# Mutating a helical minibinder against a death-on-curing family toxin

Target, a bacterial type II toxin-antitoxin system death-on-curing family toxin: MSTEHDECFHLTMEIVLEIHAAAIAGFGGSDGLRERALLESAIAAPQATFGGESVYVDVPEMAAAYLFYLCRNHPFIDGNKRAALGACLVFLRLNGIEPAPDGPDWEQLTLDVAASKLDRDATTERLRTLLPGAKPRKTKARAKTNR

Starting minibinder, 74 residues: MFANLKKFFLFVELIARIALYRKALANSDDPEAAREELEKEFDEMLERIREGDDDEAEEDEEELKKLEEAIVKQ

In silico complex, binder last:
């Protein structure tokens, strides 16, 4: 027996709040939620479906969506960038993808997303370069501007 | 900006492993096996920290042990 949820382990509110608490406890900043609806929206967007199917092609694209929407929705008082990165990393690990080790490329990716330098598709392509155990998926680069 | 990205990656890994452990418990009729797997994963994380062999490694080890005690020992 299989369902759409059996194939993908998505983040819950509880897990994201744990990630944020770890970011604040380990690195400082004010805890607290600026607006819960923004957090709920950012968590829901990577789980979006159309016709019963995920709108995302694979786990890395969903992970990039967690990073992107948490950064852009800015739901916390502090720690939004770390929470967004953490959500991406936790989601990858829950679904069997080992991310590259810590390093400056993760920091730069997160900063670029937060500074609105990358749209969602570009965020996904940058993320794929940090997943050494996953298949390369760069075959459709021309189609980035679908509008 | 991230001041200590290595430590954050460690905590993120721990959070993911705990979430997998909780899911295994919910689906398992052998909770002792699930607990043993989590403890093995903690030991593996500690060994990677010790292989780093710097002052940050000692601090990271202390934080991991505190989290393990708070979460796994019930």
């Amino acid at each position: 027996m299989s369902t759409e949820h059996d194939e993908c382990f998505h983040l819950t509110m509880e897990i994201v709040l744990e990630i944020h608490a770890a970011a604040i406890a380990g690195f400082g900043g004010s805890d607290g939620l600026r607006e819960r609806a923004l957090l709920e929206s950012a968590i829901a967007a990577p789980q979006a479906t159309f016709g019963g199917e995920s709108v995302y092609v694979d786990v890395p694209e969903m992970a990039a969506a967690y990073l992107f929407y948490l950064c852009r929705n800015h739901p916390f008082i502090d720690g939004n960038k770390r929470a967004a990165l953490g959500a991406c990393l936790v989601f990858l690990r829950l679904n069997g993808i080992e991310p590259a080790p810590d390093g400056p490329d993760w920091e730069q990716l997160t900063l670029d997303v937060a500074a609105s330098k990358l749209d969602r598709d570009a965020t996904t392509e940058r993320l794929r370069t940090l997943l050494p155990g996953a298949k390369p998926r760069k075959t459709k680069a021309r189609a980035k501007t679908n509008r | 900006m991230f001041a200590n990205l290595k430590k954050f990656f460690l905590f993120v890994e721990l959070i993911a492993r705990i979430a997998l452990y909780r899911k295994a418990l919910a689906n398992s009729d052998d909770p002792e096996a699930a607990r043993e797997e989590l403890e093995k994963e903690f030991d593996e994380m500690l060994e990677r920290i010790r292989e780093g062999d710097d002052d940050e490694a000692e601090e990271d080890e202390e934080e991991l042990k505190k989290l393990e005690e708070a979460i796994v020992k019930q």

The target site is mostly helical, with nonpolar side chains such as I19, F27, L85, L89, V90 and L94 and charged ones such as E18, R82, R93 and E107. Loops supply target F9 and the stretch from P99 to G103. The binder lays its helix 1 across this surface, preceded by a short N-terminal loop.

All structures and binding effects here are predictions from modelled interfaces, not measurements. Each step mutates the binder and is compared with the parent sequence, the best design up to that point.

## The binder's N-terminal end

Step 1 is L5Q+K7E, early in helix 1. Binder L5 rests against target D102 and G103, while K7 has no persistent partner. Predicted affinity is about unchanged, and the parent sequence stays. Q5 hydrogen bonds to D102, E7 finds no partner, and binder F9 loses target P101. This loop edge seems to accept a polar side chain as readily as leucine.

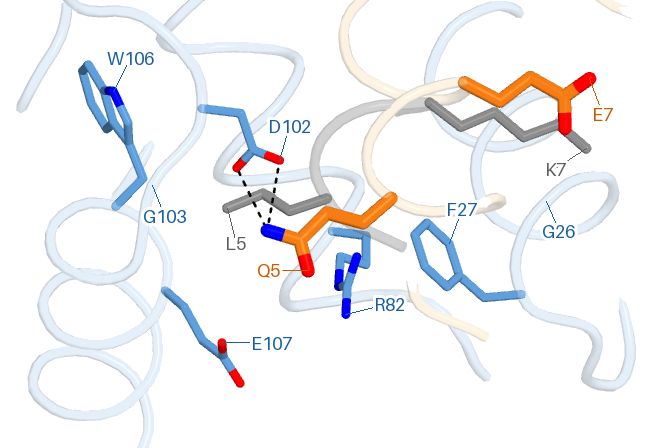
L5Q+K7E near target F27, D102 and G103, with old side chains in gray, new ones in orange and target residues in blue. The close-ups each come from a single predicted structure, whose polar contacts are dashed; only those that persist from model to model count as bonds in the text.

Step 2, F2W+F8K, replaces two phenylalanines. Binder F2 lies against target K81, R82, L85, E107 and T110, and F8 against A23, F27, R82 and G86. The variant comes out far behind in the prediction, with no reliable binding pose. Tryptophan may be too large, or lysine may bring charge into a largely nonpolar pocket beside R82; the pair cannot be separated.

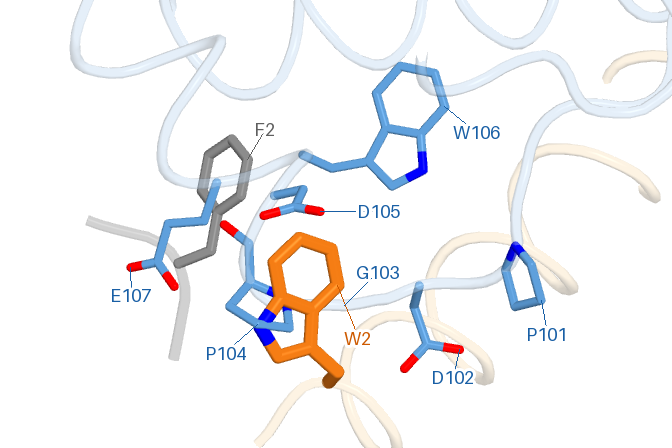
F2W laid onto the earlier design's pose, near target P101 to E107.

## The end of helix 1 and the supporting helices

In step 3, L20K alters a binder leucine that touches target F9 and L94. Predicted affinity increases, and L20K enters the parent sequence. K20 keeps L94 but not F9, binder A19 gains L94, and binder M1 loses L111. Lysine plausibly suits a border position, where its carbon chain can cover L94 while its charge stays in water.

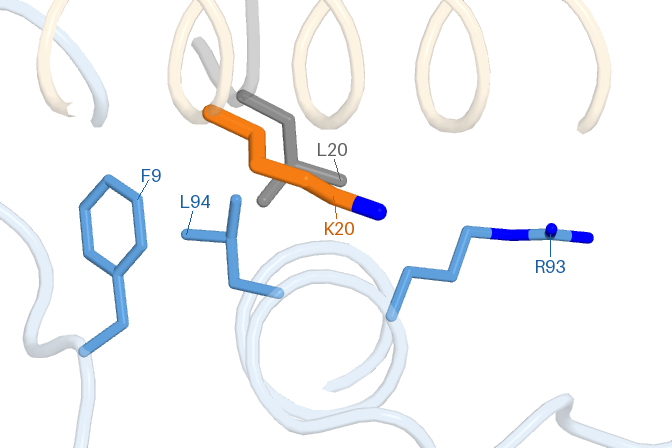
L20K with target F9, R93 and L94.

Step 4 is R17T+I71Y. Binder R17 has no lasting target contact in this parent sequence, and I71, on helix 3, leans on target E18. The pair is computed to be unfavorable. T17 is likewise unengaged and Y71 still meets E18, so the contacts do not explain the loss. Threonine's weaker preference for helices is one possibility.

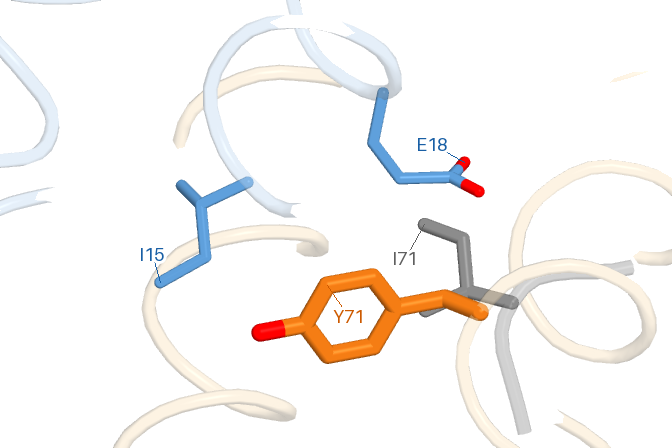
I71Y beside target I15 and E18.

Step 5, K6R+K23R, exchanges the binder lysines that touch target D102 and F9, respectively. The prediction barely moves, and neither mutation is kept. Each arginine retains the same partner, as might be expected when length and charge are similar.

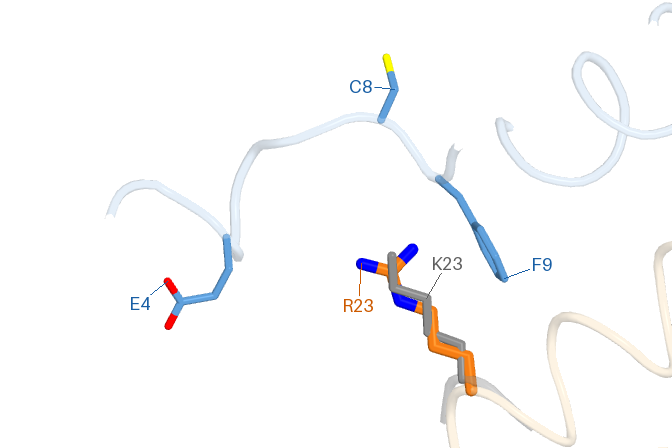
K23R near target E4, C8 and F9.

Step 6 is K23R+M45L, combining the lysine on target F9 with a helix 2 methionine that has no regular target contact. This variant comes out behind in the prediction. R23 keeps F9 and L45 stays off the target, but binder A19 loses L94. Since K23R was tolerated in step 5, M45L is the likelier cause, perhaps through the binder's internal packing, though it is not tested alone.

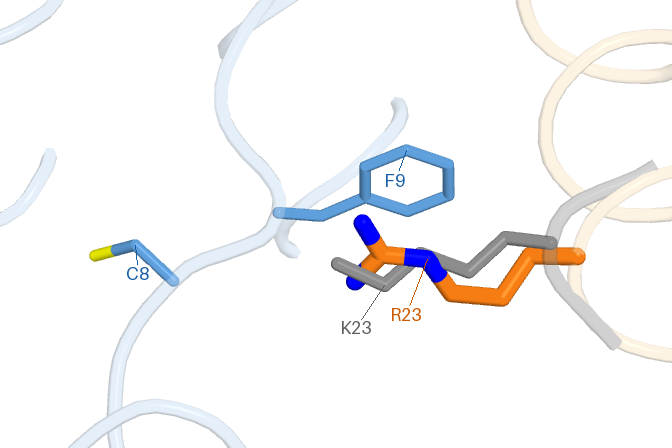
K23R next to target C8 and F9.

## The middle of helix 1

Step 7 introduces K6N+A16M. Binder K6 touches target D102, and A16 sits against V90, R93 and L94. Predicted affinity decreases sharply, and the model cannot place the binder with confidence. Methionine may not fit where an alanine already reaches the target helix, although K6N could contribute.

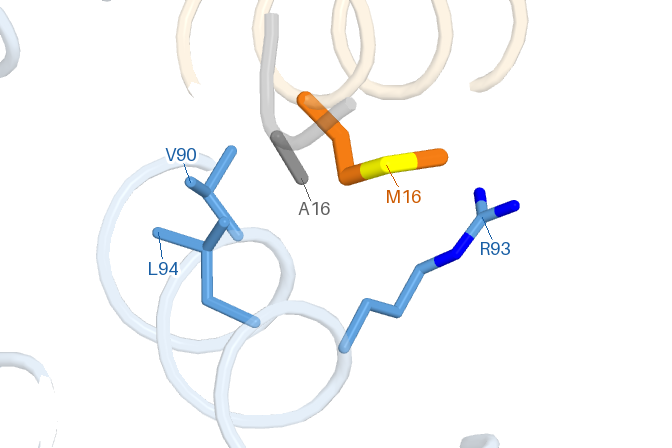
A16M with target V90, R93 and L94.

Step 8, E13R+A16L, changes the same alanine along with binder E13, which lies against target R93. The combination is computed to be strongly unfavorable, again without a dependable pose. R13 would set a positive charge beside R93, and L16 would add bulk. With step 7, this suggests little room at position 16, although neither step isolates it.

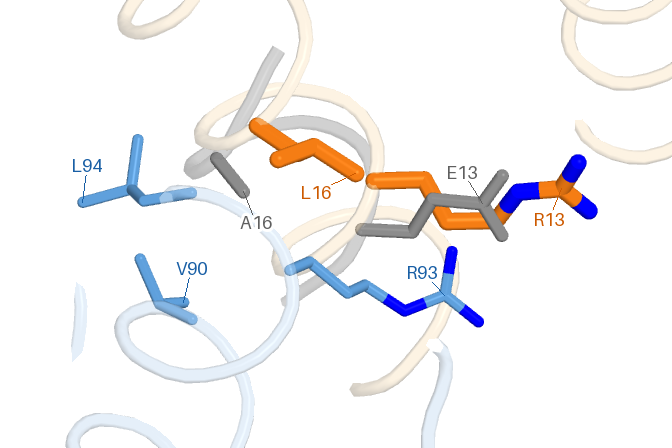
E13R+A16L facing target V90, R93 and L94.

## The two ends of the binder chain

Step 9 is M1L+I71L, where binder M1 touches target E107 and I71 touches E18. The variant comes out ahead in the prediction, and both mutations join L20K in the parent sequence. L1 rests on target L111 and makes a backbone hydrogen bond to R82, L71 keeps E18, and binder K6 loosens from D102. A better-seated N-terminus or leucine's greater helix preference at 71 could account for the gain.

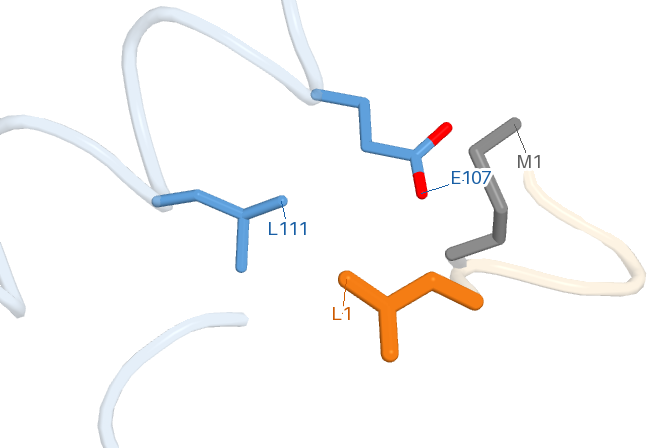
M1L near target E107 and L111.

Step 10 makes the single mutation L71P in the binder leucine resting on target E18. A large decrease in predicted affinity follows. P71 no longer holds E18, binder F9 loses target P101, and binder R17 moves away from R93. Proline lacks the backbone NH that a helix needs, so it probably distorts helix 3 as well as removing a contact.

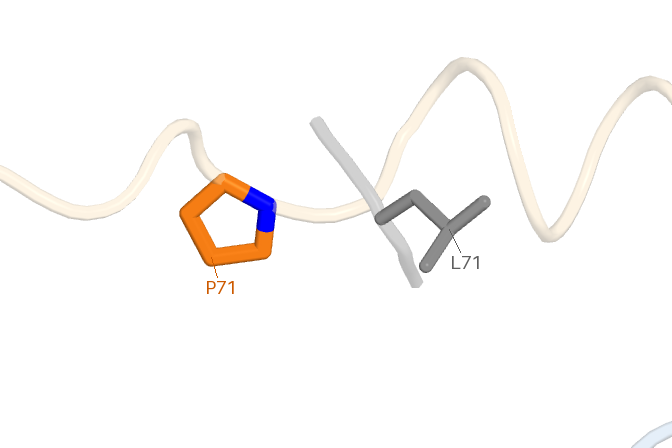
L71P with the old binder laid onto the new pose and no target residue close enough to draw.

Step 11, V12S+L71N, revisits that leucine and adds binder V12, which packs against target G86, L89 and V90. The prediction puts this variant far behind. S12 keeps L89 and hydrogen bonds to R93 but gives up G86 and V90, and N71 leaves E18. Elsewhere, binder E13 gains a salt bridge to R93, while binder L5 and F9 lose D102. The new polar interactions apparently do not repay the lost packing at one or both mutated positions.

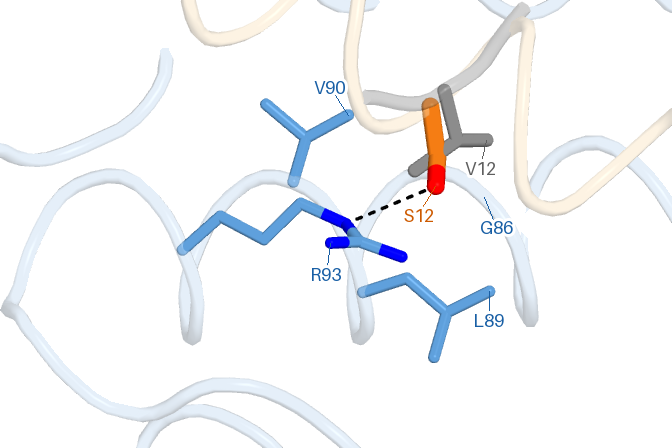
V12S among target G86, L89, V90 and R93.

## The polar margins

Step 12 is N4A+R22Y. Binder N4 lies on target F27, and R22 forms a salt bridge with E18. The pair is computed to be markedly unfavorable. A4 still touches F27, but Y22 has no stable partner, and binder F2, L5 and K20 lose E107, D102 and L94, respectively. Removing the salt bridge may unsettle the whole helix.

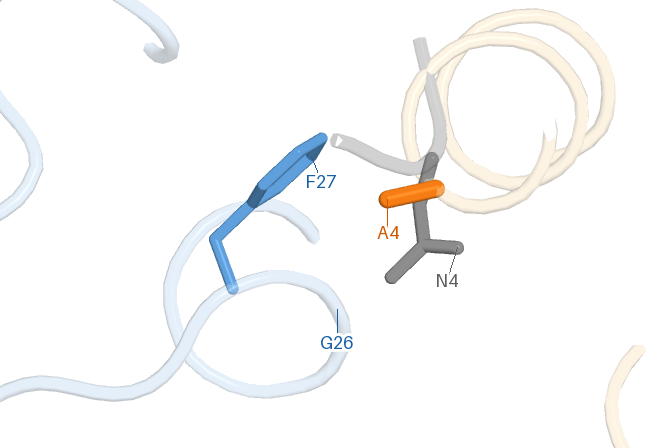
N4A beside target G26 and F27.

Step 13 tests K6R alone, at a binder lysine that now only grazes target D102. Predicted affinity holds level, and the parent sequence is retained. R6 is just as loosely engaged, consistent with step 5.

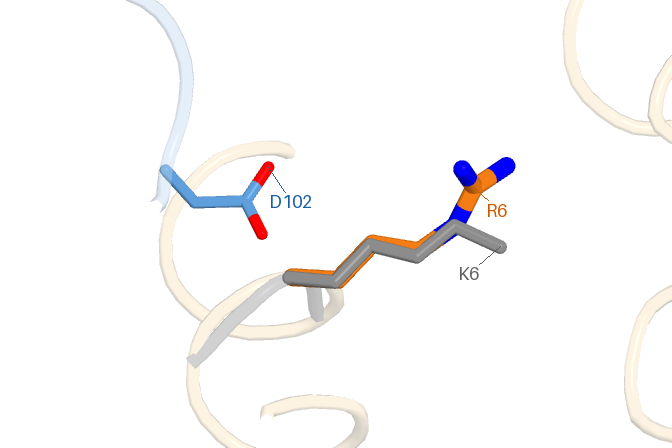
K6R near target D102.

In step 14, R22Y+K23E replaces the binder arginine paired with target E18 and the lysine on target F9. Predicted affinity decreases steeply. E23 keeps its contact, but Y22 again makes none that lasts. Binder N4, F9 and K20 also lose F27, P101 and L94, respectively. R22Y is common to this step and step 12, which implicates the salt bridge without proving it. E23 also adds negative charge near an acidic part of the target.

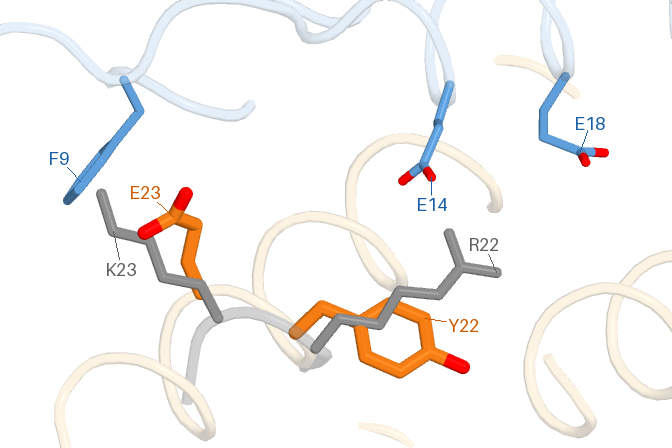
R22Y+K23E with target F9, E14 and E18.

Step 15 is A3N, at a binder loop residue that just brushes target F27. The mutation is computed to be roughly neutral and is not adopted. N3 makes no sustained contact, so there seems to have been little to lose.

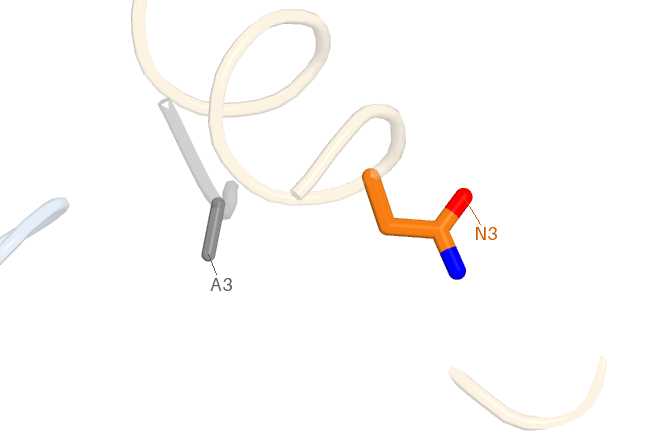
A3N with the old binder laid onto the new pose and no target residue near enough to show.

## The nonpolar face of helix 1

Step 16 combines F8S+K20Y. Binder F8 contacts target A23, F27, R82 and G86, and K20 lies on L94. The variant falls far behind in the prediction, and its pose is uncertain. Serine would leave the F8 pocket largely empty, echoing the polar replacement in step 2, but Y20 may share responsibility.

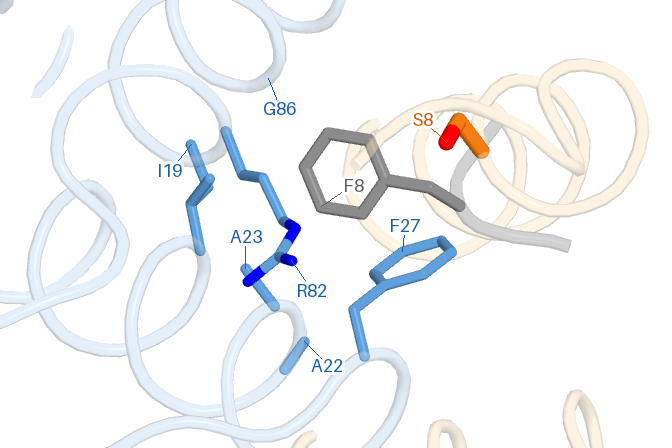
F8S amid target I19, A22, A23, F27, R82 and G86.

Step 17, A3L+F8L, changes the same phenylalanine and the alanine at the edge of target F27. The prediction is about even with the parent sequence, which stays. L8 shifts to target L85, L3 reaches E107, and binder L5 loses D102. Position 8 may need nonpolar bulk more than an aromatic ring, unless the new L3 contact is masking a loss.

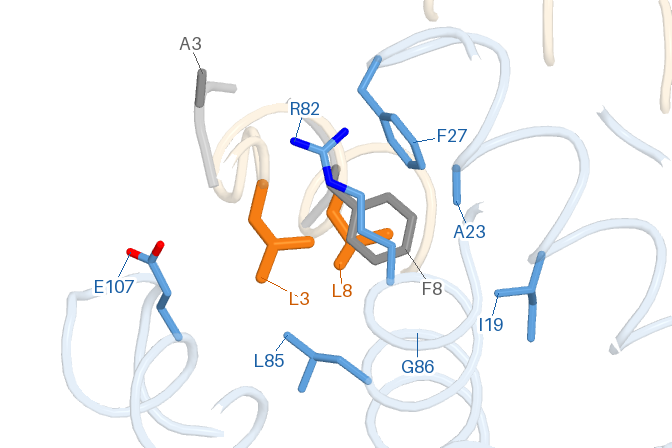
A3L+F8L near target F27, R82, L85, G86 and E107.

Step 18 is N4D+V12M. Binder N4 touches target F27, and V12 sits on G86, L89 and V90. The pair is computed to be favorable, and both mutations pass into the parent sequence. M12 keeps valine's partners and extends to target I19, while D4 only skims F27. Binder F8 trades A23 for L85 and L89, and K7 gains a hydrogen bond to the G26 backbone. Flexible methionine probably fills the groove better, although aspartate could also help by stabilizing the start of helix 1.

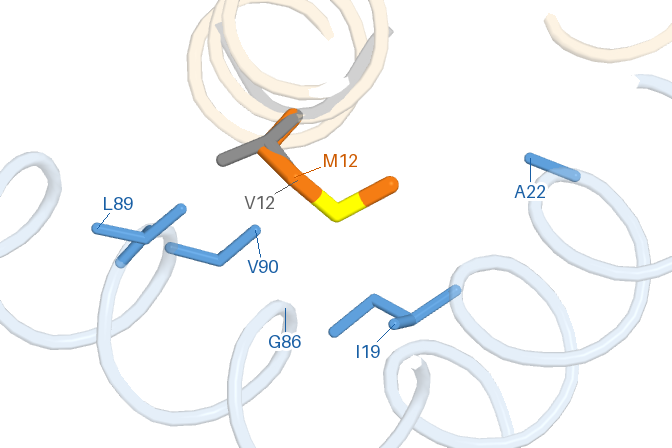
V12M among target I19, A22, G86, L89 and V90.

Step 19 applies L5Q alone, to a binder leucine now in faint contact with target G103 and W106. Predicted affinity is essentially the same, and L5 is retained. Q5 hydrogen bonds to the G103 backbone, but as in step 1, a hydrogen bond to this loop brings no evident benefit.

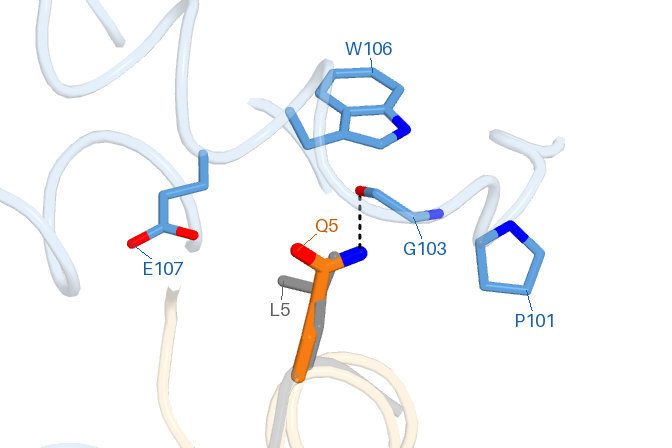
L5Q near target P101, G103, W106 and E107.

## The complete interface

The best design overall comes from step 18 and carries M1L+N4D+V12M+L20K+I71L. It comes out far ahead of the starting design in the prediction, with a confidently modelled interface.

Final sequence: LFADLKKFFLFMELIARIAKYRKALANSDDPEAAREELEKEFDEMLERIREGDDDEAEEDEEELKKLEEALVKQ

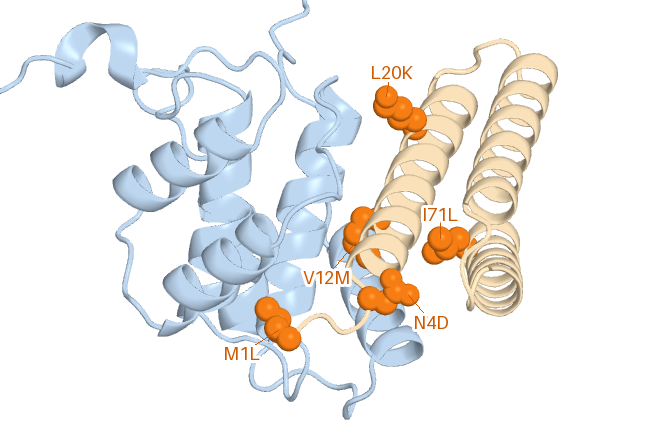
The whole final complex, with the target in pale blue, the binder in pale orange and side chains that differ from the start as orange spheres.

The predictions favor a nonpolar stripe along binder helix 1. Position 8 suits phenylalanine, or possibly leucine, against target F27, L85, G86 and L89. Methionine at 12 spans I19 to V90, and a small alanine at 16 fits against V90, R93 and L94. Binder F9, F11 and I15, never mutated here, complete the stripe. At the chain ends, binder L1 and F2 meet target R82 and E107, and L71 rests on E18.

Around this core, the predictions favor well-placed charges: binder E13 opposite target R93, R22 bridging E14 and E18, and K20 lying over L94 with a hydrogen bond to the R93 backbone. Binder positions 3, 5 and 6 tolerate the single mutations tried, with no predicted gain.

The clearest thing to avoid is proline at binder position 71. Paired mutations also argue, less directly, against polar side chains at 8, 12 or 71, extra bulk at 2 or 16, a positive charge at 13, and loss of the arginine at 22.